# A minibinder for a fungal Rad21/Rec8-like protein

The target is a Rad21/Rec8-like protein N-terminal domain-containing protein from fungi.

Target sequence: MFYSESILLKKGPLAKVWLAAHWERKLSKANFLQANIETSVGAILGNDRPPMALRLSGQLLLGVVRIYSRKTRYLLEDCNEAIVKIKMVIFFFVR

Starting binder sequence: PSIPEIKERMGEALIEEYFEIADAYENGEISKEETLRRLKIIRKKLIIIFGKNSPVVKAMNAIIKQHEEEPQ

The two are predicted to dock like this:
């Protein structure tokens, strides 16, 4: 008997990863930045018995892609914001 | 779109290919050995997009390793 993603939805370290794969509800920037990708990868590597079905692992992989890409986007936005602030300081004091 | 958005879309397309492989395996259309071969091709593409040390590739490595260790 295969256990589906419904068991993972009730609890477990993968809930945020699964929500990112399946739910369009907006997660906050803080949630994405604090999402524990290492814990999620560790759960796929598995203390779980039995091993996850291949399709379920794919759904979790999709969540990892989305979380990682959103973390990267937020980091880029933070860097751009810092660059704008630096340019404003330079502009103000040049001349 | 931004580069992170482009990478996300490319990654999602590769995950769709992954699901096709998973369905073919579960439907008995391909062997486990052929499944792993195709998944390793997807991993190569994920490495190009996200880098070998990214959490995405680490997760894909874990999936492949788990299924390499199961009885054939």

Every structure and binding effect here is computed rather than measured.

## Helix 1 and the start of helix 3

With E to W at position 8 and P to S at position 55, the binder is predicted to hold the target less avidly. The tryptophan keeps glutamate's contact with target S69 but loses R66. Proline rests against target I37 and Y68, whereas serine only grazes V64 and Y68. Either loss could matter.

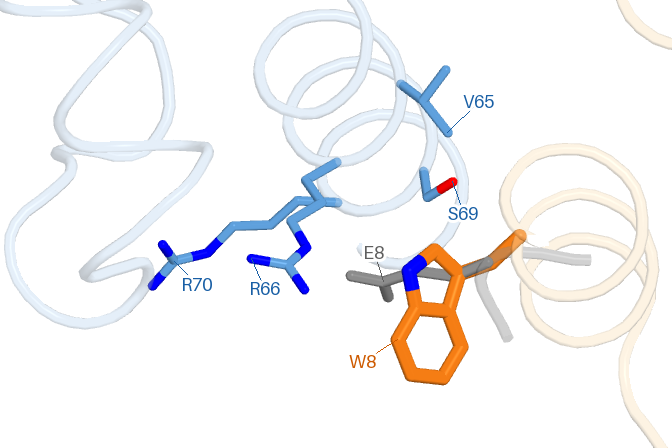
E to W at position 8 near target R66 and S69, with the old side chain gray, the new one orange and target residues blue. The close-ups each come from a single predicted structure, whose polar contacts are dashed; the description keeps to bonds found in a majority of the models.

When it comes to E to I at position 12 and S to R at position 54, modelled binding gets worse. Isoleucine cannot keep the salt bridge to target R66 and hardly reaches L62. Arginine, like serine, meets target Y68, but binder P55 loses its contact with that ring.

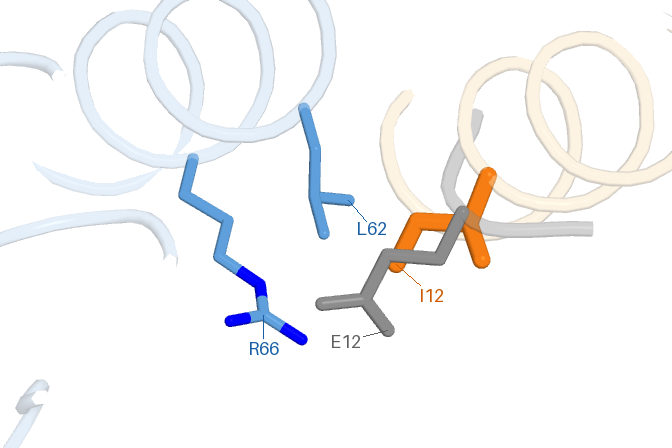
E to I at position 12, with target L62 and R66.

Looking at A to Y at position 22 and P to K at position 55, the predicted verdict is strongly unfavorable. The complex cannot be modelled reliably, so the new contacts are unknown. Larger side chains may not fit where alanine meets target L54, or proline meets I37 and Y68.

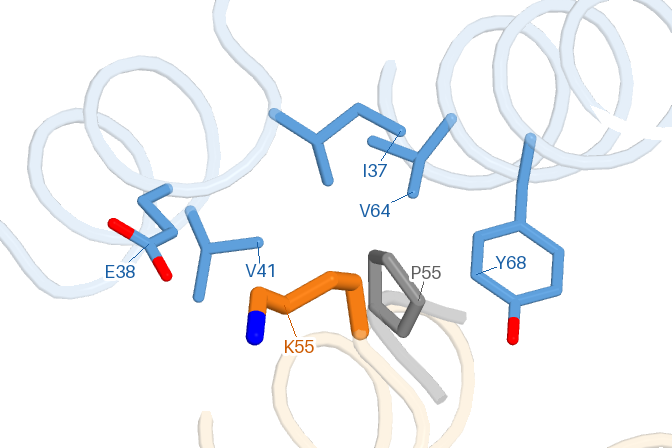
P to K at position 55, with target I37 and Y68.

The variant with E to Q at position 8 and Y to M at position 18 has higher predicted affinity. Glutamine keeps the contacts with target R66 and S69 and hydrogen-bonds to E24, plausibly suiting that acid better than glutamate does. Methionine trades tyrosine's hydrogen bonds to the target backbone at L54 and G58 for nonpolar contact with L61. Both changes enter the working design.

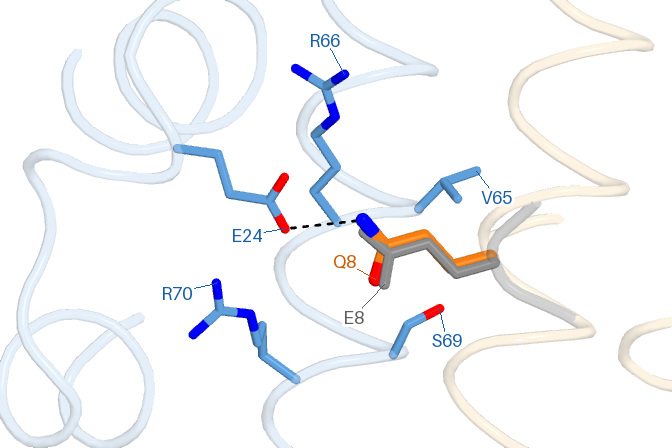
E to Q at position 8, with target E24, R66 and S69.

## Along helix 3

With P to G at position 55 and H to Y at position 67, the binder is expected to bind less avidly than the working design. Tyrosine stays against target L54 and adds a hydrogen bond to its backbone. Glycine, however, only brushes target I37 and leaves Y68, and its flexibility may loosen the start of helix 3.

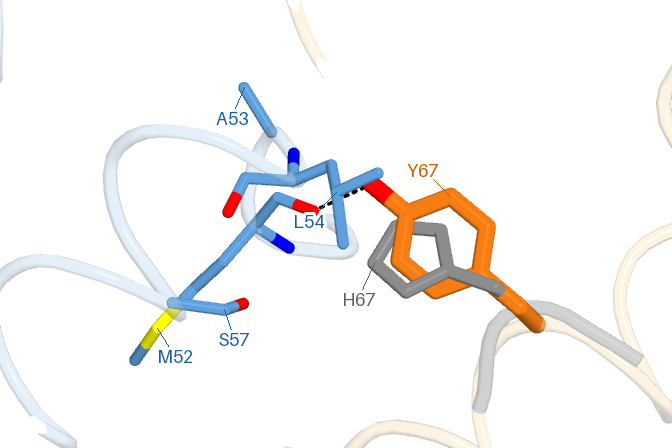
H to Y at position 67, with target L54 and S57.

Now, for Q to N at position 66, computed binding gets better. Glutamine touches target P51 and hydrogen-bonds to the backbone of M52. Asparagine, one carbon shorter, bonds instead to the backbone of target I44 and lies against L45, which binder K65 now meets too. The shorter reach apparently suits this patch, and the change is kept.

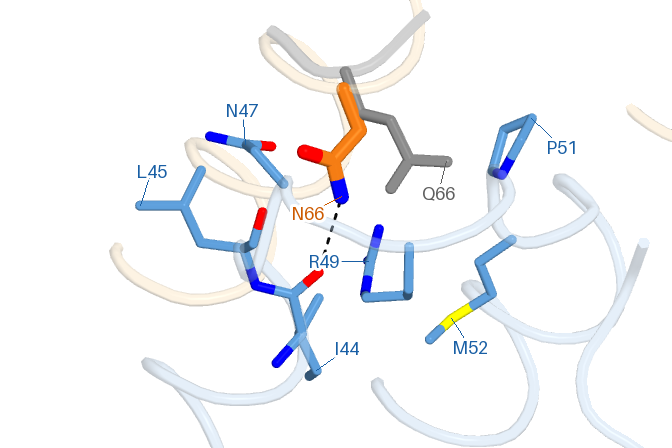
Q to N at position 66, with target I44, L45, P51 and M52.

## Charged and polar sites across the helices

Looking at Q to E at position 8 and D to E at position 23, the modelled verdict is strongly unfavorable. Position 8 swaps its hydrogen bond to target E24 for a likely repulsion between acids. Position 23 keeps its charge yet loses the salt bridge to target R55, suggesting that length matters too.

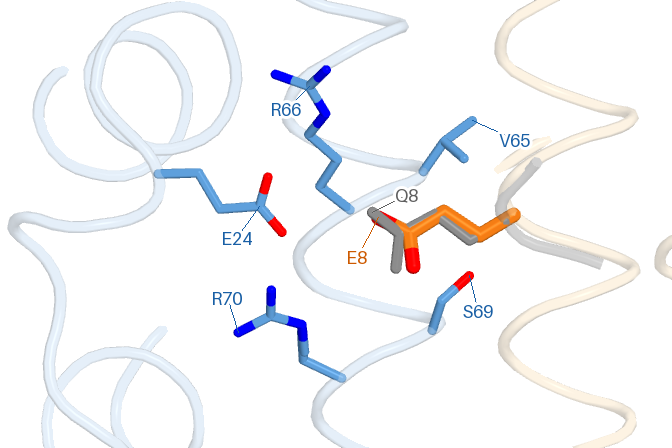
Q to E at position 8, with target E24, R66 and S69.

The variant with I to D at position 41 and M to K at position 60 shows higher computed affinity, and becomes the working design. Neither residue at position 41 holds a target contact, and lysine, like methionine, only skims target L61. Binder A59 gains contact with target V41, but the contacts do not clearly explain the improvement.

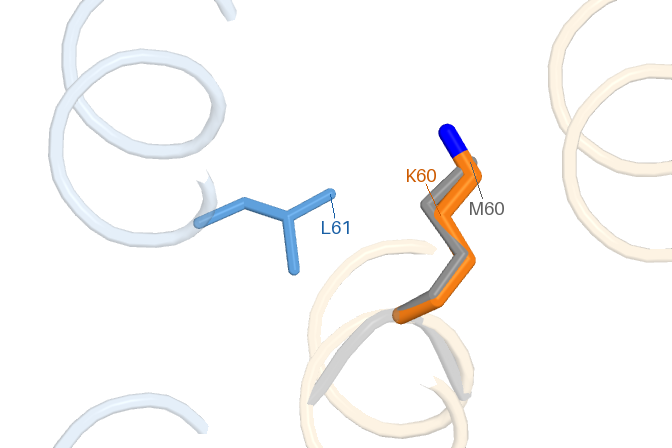
M to K at position 60, with target L61.

With L to V at position 39 and N to D at position 66, the binder is predicted to bind far less avidly. Valine preserves the contact with target L54. Aspartate gains a salt bridge to target R49 but gives up I44 and L45. Unlike asparagine, its charged side chain cannot donate a hydrogen bond to a backbone carbonyl, which may explain the loss.

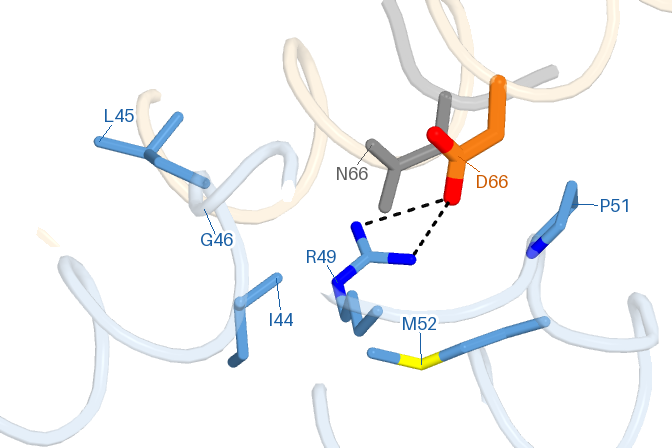
N to D at position 66, with target I44, L45 and R49.

## The ends of helix 1 and the patch around target Y68

When it comes to P to G at position 4 and D to K at position 23, predicted binding gets worse. Glycine loses proline's contacts with target T72, R73 and L76. Lysine forfeits the salt bridge to target R55, whose positive charge it now shares.

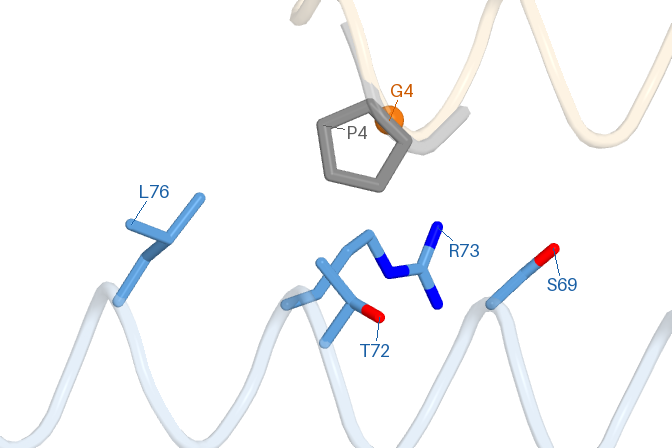
P to G at position 4, with target T72, R73 and L76.

For S to R at position 54 and K to I at position 60, the computed verdict is unfavorable. Isoleucine meets target L61 more fully than lysine does, but arginine has less contact with Y68 than serine. Both trials with this arginine fare worse, which makes it a suspect, though neither isolates it.

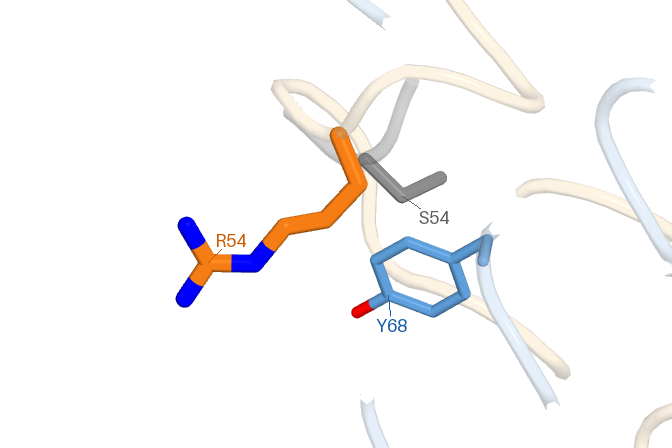
S to R at position 54, with target Y68.

The variant with A to W at position 22 and D to V at position 23 has far lower predicted affinity. No trustworthy bound arrangement emerges. Tryptophan may crowd target L54 and R55 where alanine fits, and valine cannot replace aspartate's salt bridge to R55.

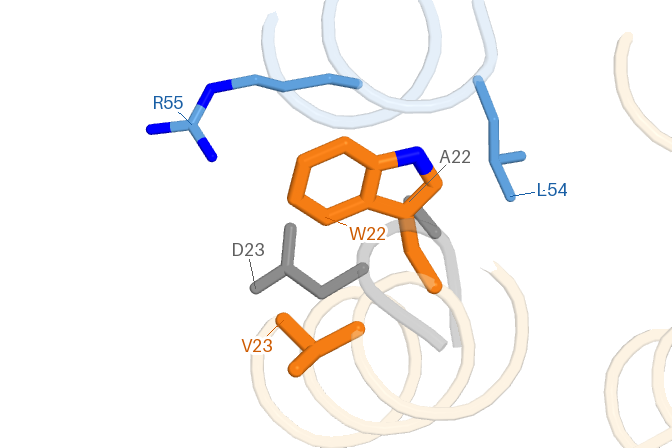
A to W at position 22 and D to V at position 23, with target L54 and R55.

With V to Y at position 56, the binder is expected to bind far less avidly. Valine nestles against target V65 and Y68, while the tyrosine variant cannot be placed with any certainty. The large ring probably needs more room than this site offers.

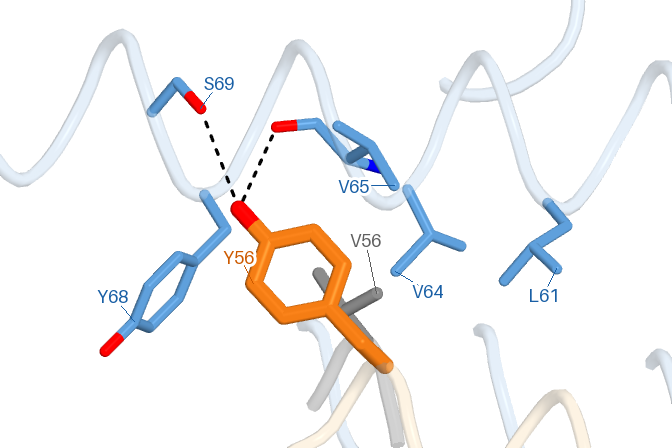
V to Y at position 56, with target V65 and Y68.

Now, for V to A at position 56 and A to G at position 62, modelled binding gets worse. Alanine loses target Y68 and only brushes L61, V64 and V65, while glycine keeps little of the contact with L45. Both changes remove carbon, probably leaving these nonpolar surfaces less well covered.

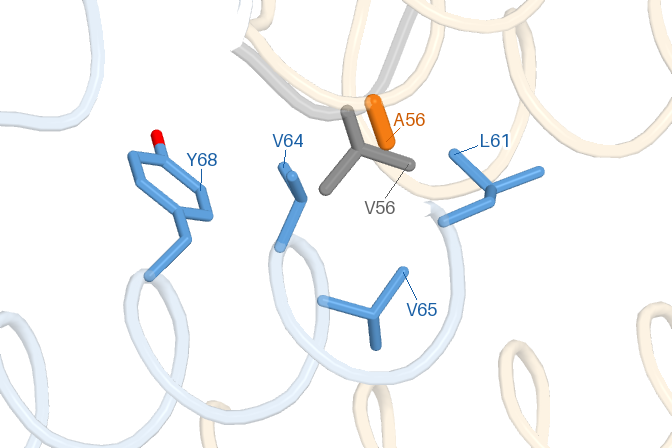
V to A at position 56, with target L61, V64, V65 and Y68.

## Around target G58 and L45

Looking at F to Y at position 19, the predicted verdict is about neutral. Both rings lie against target R55, G58 and Q59, and the added hydroxyl finds no evident partner. The working design keeps phenylalanine.

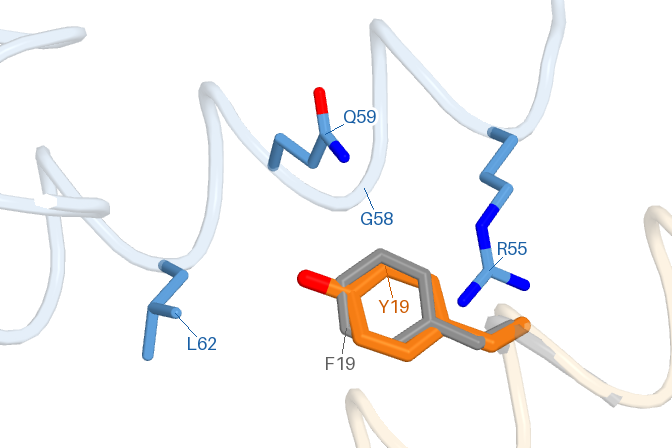
F to Y at position 19, with target R55, G58 and Q59.

The variant with E to F at position 26 and A to L at position 62 has far lower computed affinity. Phenylalanine loses glutamate's faint contact with target L54. Leucine still meets target L45, but binder A59, K65 and N66 lose their links to target V64, L45 and I44, respectively. Its bulk may push helix 3 away.

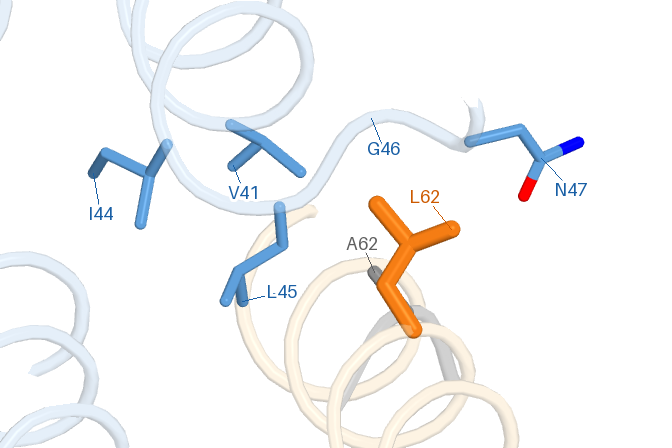
A to L at position 62, with target V41, I44 and L45.

## The interface as a whole

The best design carries E to Q at position 8, Y to M at position 18, I to D at position 41, M to K at position 60 and Q to N at position 66. It is predicted to bind far better than the starting binder, with a confidently modelled interface.

Final sequence: PSIPEIKQRMGEALIEEMFEIADAYENGEISKEETLRRLKDIRKKLIIIFGKNSPVVKAKNAIIKNHEEEPQ

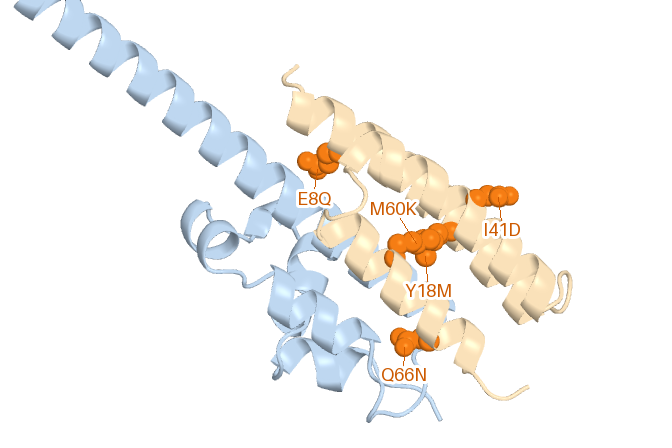
The final complex, with the target pale blue, the binder pale orange and side chains that differ from the start as orange spheres.

The predictions favor a closely fitted nonpolar core. Binder I15 and I63 cover target L61 and its neighbors, position 19 accepts phenylalanine or tyrosine, and binder F50, S54, P55 and V56 gather around target Y68. Around this core they favor proline at binder position 4, aspartate at 23 for target R55, and asparagine at 66 for the backbone of target I44. Neutral glutamine seems preferable at position 8, although its hydrogen bond to target E24 is absent from the final model.

The clearest thing to avoid is tyrosine at position 56. The predictions also discourage bulk at binder positions 22 and 62, trimming 56 and 62, acids at 8 and 66, arginine at 54, replacing P55, and breaking the salt bridges of binder E12 and D23. These warnings come from paired changes, so each position's share remains an inference.